User: The target is the AP2-like integrase N-terminal domain-containing protein from Phytohabitans, possibly just one domain of it: MARLAKLVEQANLISHEPIPGTPGVLVQVQLHHDRDRGWWEVTARETRGDRRKTQQRYQSEQEAQEVLGRVYALYEGQGRWEVQNYRER

The starting binder is a nanobody: QVQLVESGGGLVQAGGSLRLSCAASGSPISTFVIGWYRQAPGKQRDFLAVILPSGTTEYADSVKGRFTISRDNAKNTAYLQMNSLKVEDTAVYYCAAFETGGGTRIYWGQGTQVTVSS

The predicted pose of the binder on its target:
């Protein structure tokens, strides 16, 4: 049985200083919610340098939202965030 | 809606210490992710430290071990304790409050100048 976590929020950090030939998005962050299992998942993907991906699950939305806020804070100043919210879909 | 006012900046000798304050009004500081940043002339704004509503903290490598972020919810104020200051720490320091839950609304303070002399 396939179970799909729902995308709740996605944010792209758009570089203030684009470099031709490189991605303009520096970081993509996603929040997913698996309603059946109850976990919340934060995924962060860097598009330059080591191109790190981190992915972690939390038992509550509050914990996941705090982690999302941490990511926003850590990268603040490097670009402009473009955010989409899917909660009411 | 939160207003932030930084204070505590000034001139300090290298090796010295300084405590910055970020006084919040309009909303409880405890509900925000609070960050400290700095910007030297001609440079991008650098992340320094963050404290989450849960109390969890994280630091930039350049200041880890020297700077400590904290929060006093009763005074609605966040702090940055800066020890072992270096000339390269000279900058305007900013606090920011990050609203969570479906956006990236950020509330900034006006900044406070820190100048470290050798």
């Amino acid at each position: 049985m396939a179970r799909l976590a729902k995308l709740v929020e996605q944010a792209n950090l758009i570089s203030h200083e684009p470099i031709p030939g490189t991605p303009g998005v520096l970081v993509q962050v996603q929040l997913h919610h698996d309603r059946d299992r109850g976990w919340w998942e934060v995924t962060a993907r860097e598009t330059r340098g080591d191109r790190r991906k981190t992915q972690q699950r939390y038992q509550s939305e509050q914990e996941a939202q705090e982690v999302l806020g941490r990511v926003y804070a850590l990268y603040e100043g490097q670009g402009r965030w473009e955010v989409q919210n899917y909660r009411e879909r | 809606q939160v207003q932030l006012v930084e204070s505590g900046g000034g001139l300090v000798q290298a090796g010295g210490s300084l405590r910055l304050s970020c006084a919040a009004s309009g909303s409880p500081i405890s509900t925000f992710v609070i960050g400290w940043y700095r910007q030297a002339p001609g440079k991008q704004r650098d992340f320094l430290a963050v404290i989450l509503p849960s109390g969890t903290t994280e630091y930039a490598d350049s200041v880890k071990g020297r700077f400590t972020i904290s929060r006093d919810n009763a005074k609605n104020t966040a702090y940055l304790q800066m020890n072992s200051l270096k000339v390269e720490d000279t900058a305007v320091y900013y606090c920011a409050a990050f609203e969570t839950g479906g956006g990236t609304r950020i509330y900034w303070g006006q900044g406070t100048q820190v100048t470290v002399s050798s």

Where do they meet?

Model: Mainly along a target helix. The binder's CDR2 meets target E66 and R70, framework residues Y37, F47 and W108 cover A73, L74 and E76, and V33 in CDR1 rests on G69. CDR3 lies against Q65 and Y72 and reaches E9 on a strand. Numbering is sequential along each chain, without an antibody scheme. All structures and binding effects here are computed, and none is measured.

User: Is V33F+G102Y a stronger or weaker binder than the starting design, our incumbent?

Model: Weaker, by prediction. Binder V33 sits against target G69, and the backbone of binder G102 hydrogen-bonds to target E9. The mutant has no reliable pose. A glycine lets a neighbour come very close to the helix, so phenylalanine may be too bulky, though either substitution could be responsible.

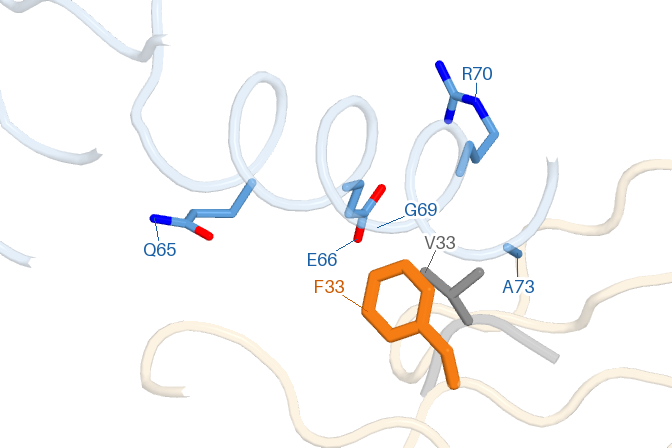
V33F near target Q65, E66, G69, R70 and A73, with the old side chain gray, the new one orange and target residues blue. These views use one predicted model apiece and draw its polar contacts as dashes; the text counts only contacts that most of the models share.

User: How does L52K+P53I+G102D look for binding?

Model: Poor; predicted binding deteriorates. In the binder's CDR2, L52 leans on target R70 and P53 on E66. Lysine would bring a positive charge beside that arginine, and aspartate at 102 a negative one near E9. With no trustworthy pose, both repulsions remain guesses.

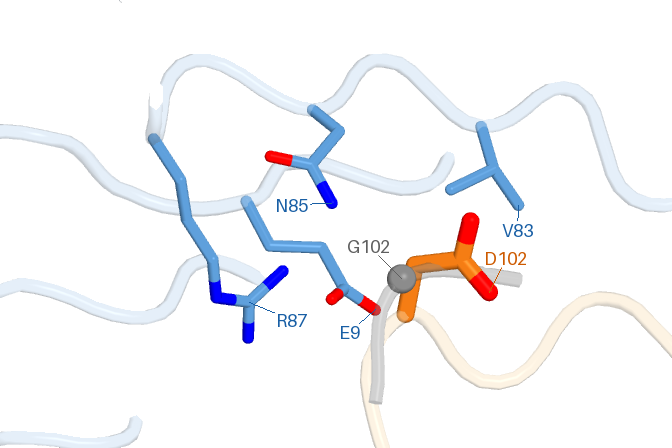
G102D overlaid on the earlier pose, with target E9, V83, N85 and R87.

User: Suppose G101A+G102D+T104S goes in. What happens to binding?

Model: It is predicted to decrease. The two CDR3 glycines make backbone hydrogen bonds to target Q65 and E9, and binder T104 touches Y72. The mutant finds no settled placement, perhaps because the loop needs glycine's flexibility or threonine's methyl group.

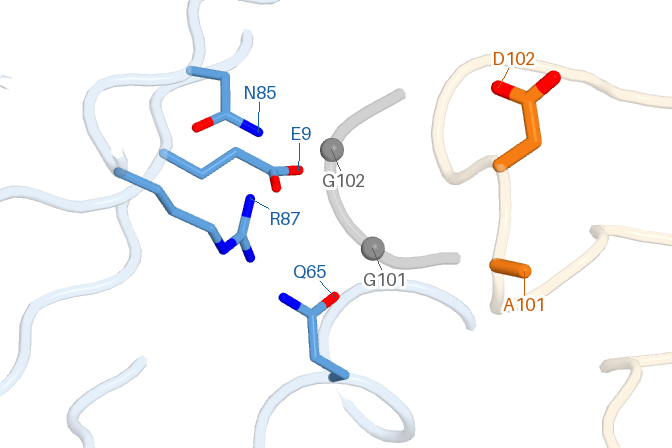
G101A+G102D overlaid on the earlier pose, with target E9, Q65, N85 and R87.

User: Up, down or flat: binding after I34T+I106V?

Model: Up, in the prediction, making this the new incumbent. Binder position 34 in CDR1 has no stable target contact before or after. The shorter valine at 106 in CDR3 gives up contact with target E76, and binder V50 loses A73. These contacts don't explain the gain.

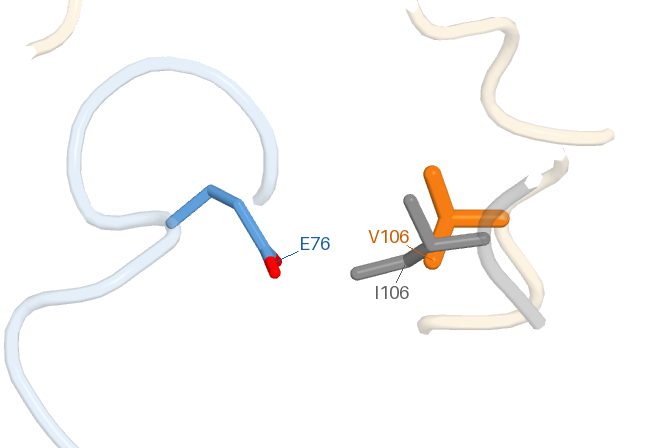
I106V beside target E76.

User: Is V33F+F98V+T104A going to bind the target worse?

Model: Yes, far worse by prediction, with no dependable pose. In the incumbent, binder F98 spans target Y72, A73 and E76, while T104 touches Y72 and W81. Shrinking both plausibly strips away CDR3 packing, and phenylalanine may again crowd target G69.

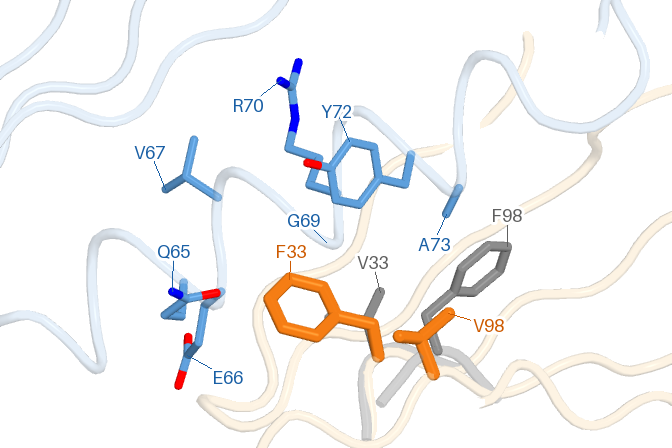
V33F+F98V overlaid on the earlier pose, with target Q65, E66, G69, R70, Y72 and A73.

User: Would F32L+V33T+G102Y hurt the binder's grip?

Model: No, it is expected to improve it, and this mutant becomes the incumbent. Binder T33, about the size of valine, stays against target G69. Y102 lies against target R87, where the incumbent's glycine has no lasting contact, and aromatic rings suit arginine's flat end. Position 32 stays off the interface. Binder V50 regains target A73, while T104 loses W81. No one substitution earns the credit, but G102Y is tolerated here, which casts suspicion on V33F in their earlier pairing.

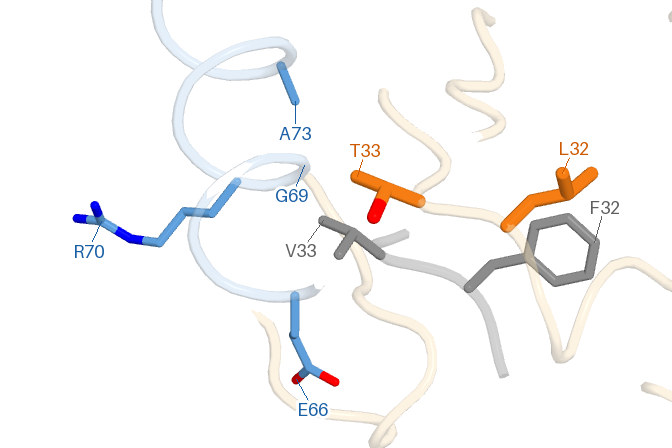
V33T+F32L with target E66, G69, R70 and A73.

User: Is T33S+G101N stronger or weaker than the incumbent?

Model: Much weaker, as modelled, and its placement is uncertain. Serine removes a methyl group from the binder residue facing target G69. Binder G101 only grazes target Q65 and N85, so any harm from asparagine may come through crowding or loop shape.

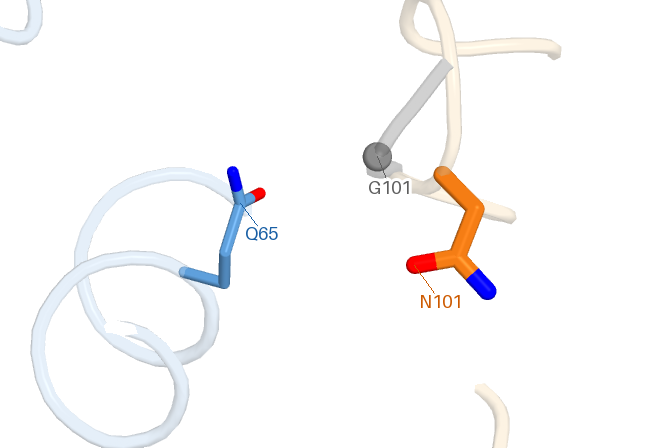
G101N beside target Q65.

User: How does T33Y+Y102D look?

Model: Very poor; computed binding falls sharply and no clear pose emerges. The mutant puts a large ring opposite target G69 and removes the ring that meets R87. Aspartate could in principle pair with that arginine, but nothing here shows it doing so.

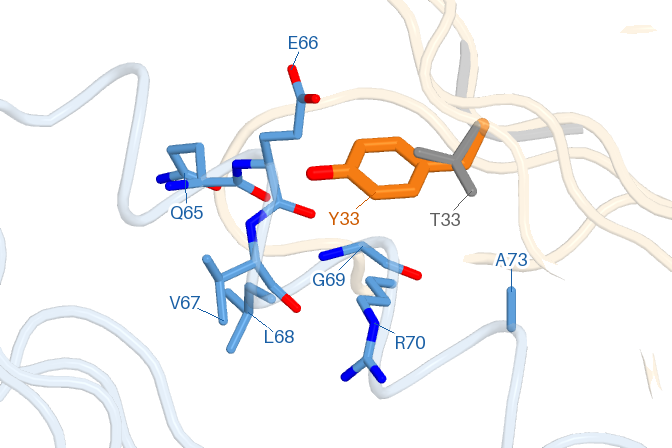
T33Y overlaid on the earlier pose, with target Q65, E66, L68, G69, R70 and A73.

User: What happens to binding with Y102L alone?

Model: It drops steeply in the prediction. Binder Y102 rests on target R87, and with leucine the complex has no convincing arrangement. This single substitution shows that tyrosine matters in this incumbent, probably because its flat ring or hydroxyl offers something an aliphatic side chain cannot.

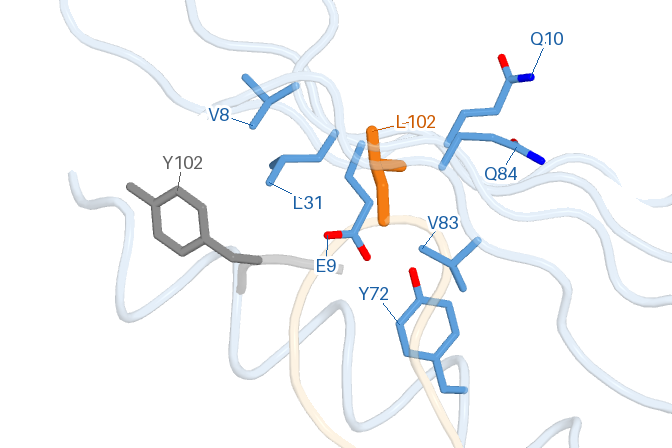
Y102L overlaid on the earlier pose, with target V8, E9, Q10, L31, Y72 and V83.

User: Up, down or flat after L52Y?

Model: Down, by a large predicted margin. Binder L52 fits against target E66 and R70, one helical turn apart, whereas the tyrosine mutant cannot be placed reliably. The likely reading is that a long, rigid ring doesn't fit where leucine does.

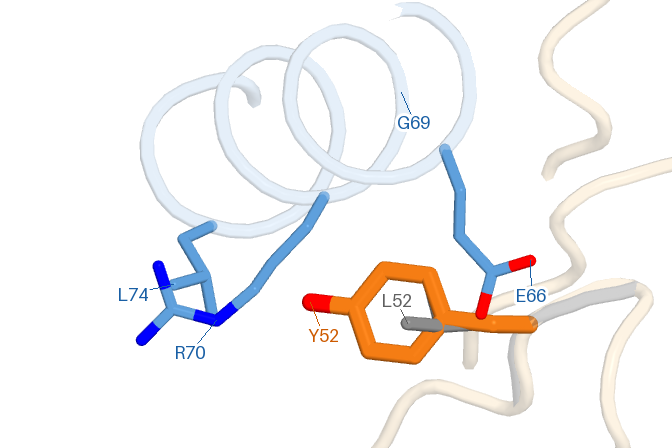
L52Y overlaid on the earlier pose, with target E66, G69, R70 and L74.

User: Is T33K+S54V+Y102E going to bind worse?

Model: Yes, it is expected to be much worse, and the pose is unresolved. Binder S54 hydrogen-bonds to target E66 through both backbone and side chain, and valine lacks the hydroxyl. The mutant also puts a long lysine at G69 and takes the ring off R87, so there are several possible causes.

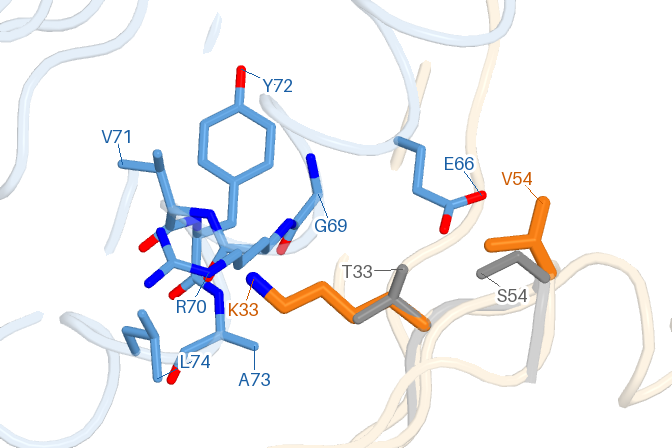
T33K+S54V overlaid on the earlier pose, with target E66, G69, R70, Y72 and A73.

User: Would T100V+G101V+Y102D hurt the grip?

Model: Yes, predicted binding weakens greatly, with no credible pose. Binder T100 hydrogen-bonds to target Q65, which valine's side chain cannot do. Valine at 101 would stiffen the loop, and aspartate displaces the tyrosine on target R87. Their separate effects are unknown.

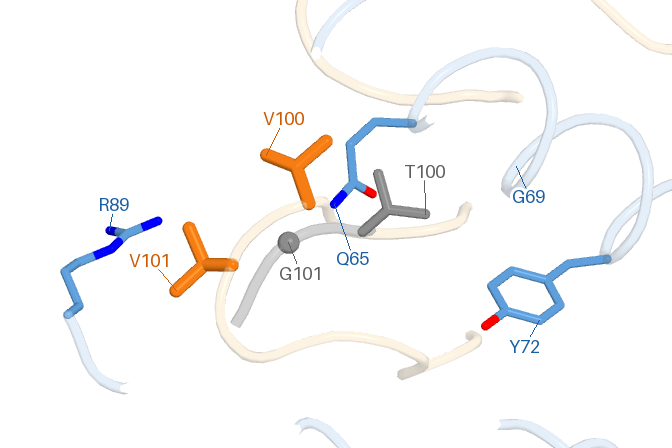
G101V+T100V overlaid on the earlier pose, with target Q65, G69, Y72 and R89.

User: Is E99K stronger or weaker than the incumbent?

Model: Stronger, by prediction, and it takes over as incumbent. Neither glutamate nor lysine at this CDR3 position holds a contact with the target. The charge reversal alone makes the difference, perhaps through loop shape or longer-range electrostatics, but the contacts give no answer.

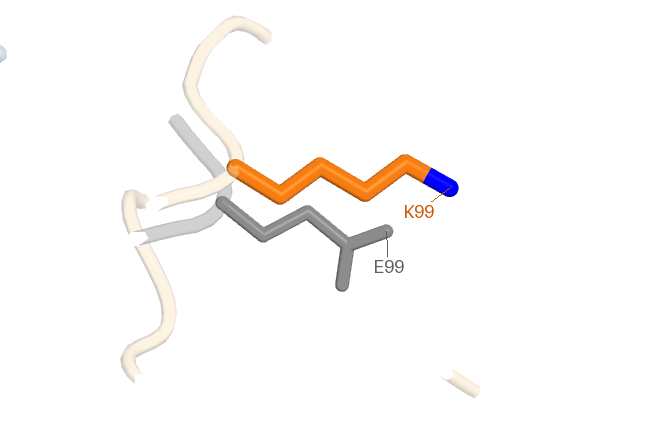
E99K, with no target residue close enough to be drawn.

User: How does E58Y+V106I look?

Model: Promising: modelled binding improves, and both substitutions carry forward. In CDR2, binder E58 has a salt bridge to target R70 and touches L74. Tyrosine trades these for a hydrogen bond to R70 and packing against it. The restored isoleucine at 106 reaches target W81, where valine has no steady partner. Binder Y102 also gains target R89, and the G103 backbone hydrogen-bonds to N85. Either substitution, or both, may drive the gain.

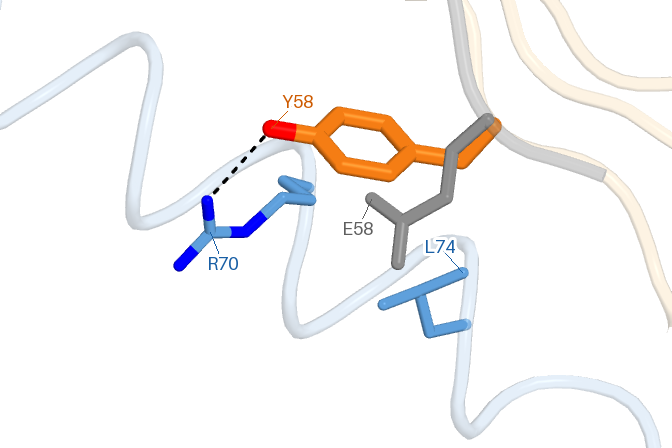
E58Y beside target R70 and L74.

User: Suppose L52W+Y102M goes in. What happens?

Model: Predicted binding decreases sharply, and the binder has no well-defined position. Tryptophan is bulkier still than tyrosine for the spot by target E66 and R70, and methionine removes the ring now lying against both R87 and R89. Both echo earlier single substitutions.

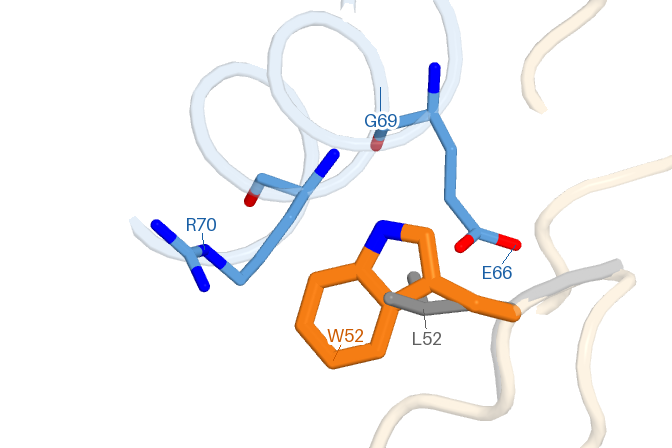
L52W overlaid on the earlier pose, with target E66, G69 and R70.

User: Up, down or flat after Y58L?

Model: Far down, as computed, with no reliable pose. Leucine has neither the ring nor the hydrogen-bonding group that binder Y58 offers target R70. Glutamate and tyrosine both support a pose, which suggests that this arginine wants a polar partner.

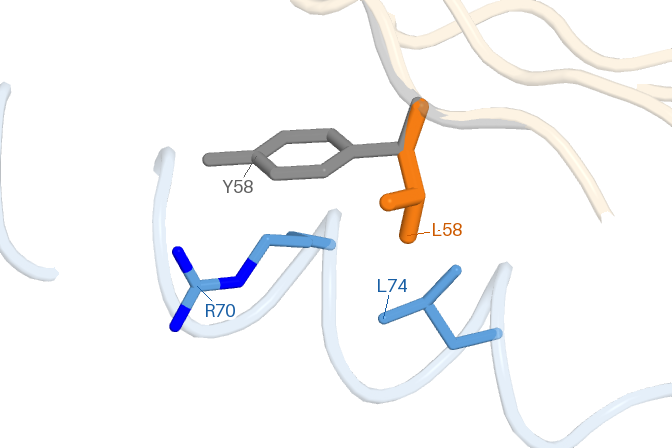
Y58L overlaid on the earlier pose, with target R70 and L74.

User: Is L52R+Y102K going to bind worse?

Model: Yes, far worse in the prediction. Binder L52 meets target E66 and R70, and Y102 meets R87 and R89, so both new positive charges would land near arginines. Repulsion is plausible, but the pose is uncertain, and uncharged replacements fare badly at both positions too.

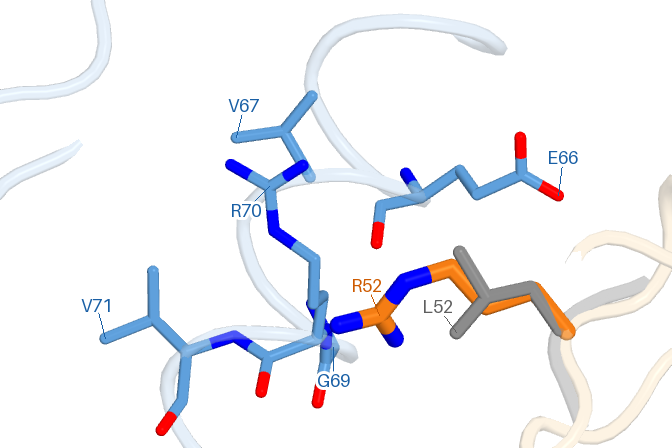
L52R overlaid on the earlier pose, with target E66, G69 and R70.

User: Would Y58F+G103A hurt the grip?

Model: Yes, it is predicted to weaken it severely, leaving no dependable pose. Phenylalanine keeps the ring but lacks the hydroxyl for target R70, consistent with a need for a polar partner. However, alanine could also disturb the backbone hydrogen bond from binder position 103 to target N85.

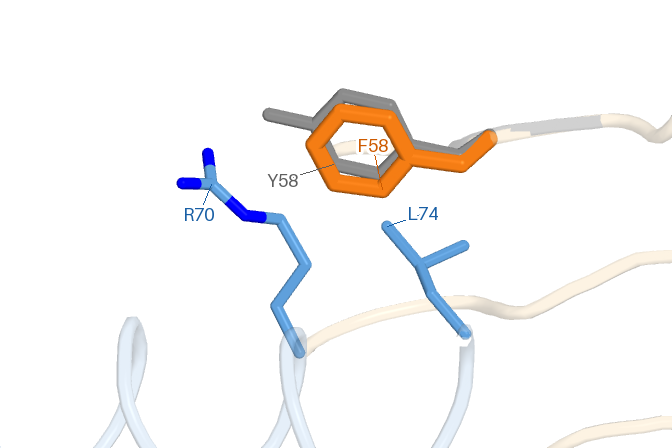
Y58F overlaid on the earlier pose, with target R70 and L74.

User: Which design comes out best overall?

Model: The one carrying F32L+V33T+I34T+E58Y+E99K+G102Y, with position 106 back to isoleucine. It has a confidently modelled interface and is predicted to bind far better than the start: QVQLVESGGGLVQAGGSLRLSCAASGSPISTLTTGWYRQAPGKQRDFLAVILPSGTTYYADSVKGRFTISRDNAKNTAYLQMNSLKVEDTAVYYCAAFKTGYGTRIYWGQGTQVTVSS

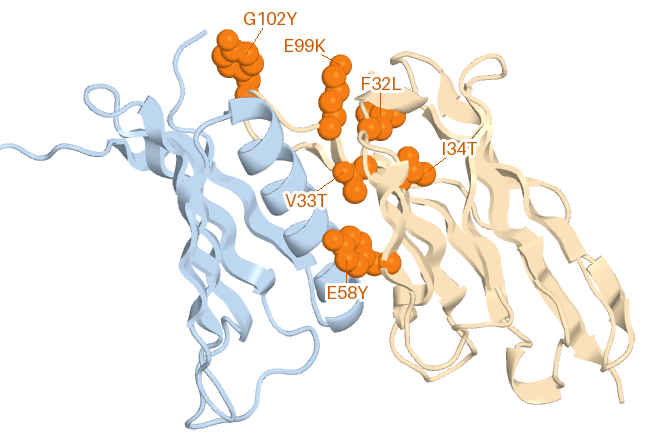
The whole final complex, with the target pale blue, the binder pale orange and side chains that differ from the start as orange spheres.

User: What does this target want from a binder?

Model: Along the helix, the predictions favor a close fit: a small branched residue at binder 33 against target G69, leucine at 52 against E66 and R70, and tyrosine at 58 to pack on and hydrogen-bond with R70. Binder P53 and S54 hold target E66, while Y37, F47, V50, F98 and W108 cover the stretch from Y72 to E76, though none of these is tested alone.

In CDR3, they favor tyrosine at 102 against target R87 and R89, and lysine over glutamate at 99 despite its lack of contact. The best design keeps glycines at 101 and 103, whose backbones bond to target Q65, R87 and N85. It also has T100 on Q65, T104 on E9 and Y72, and I106 on W81. Binder R105 lies near target R89, a possible repulsion that remains untested.

The clearest things to avoid, by prediction, are tyrosine at 52 and leucine at 58 or 102. Bulky residues at 33, charged or larger ones at 52, charges at 102 and replacements for the glycines at 101 and 103 also look unfavorable, but that evidence comes only from combined substitutions.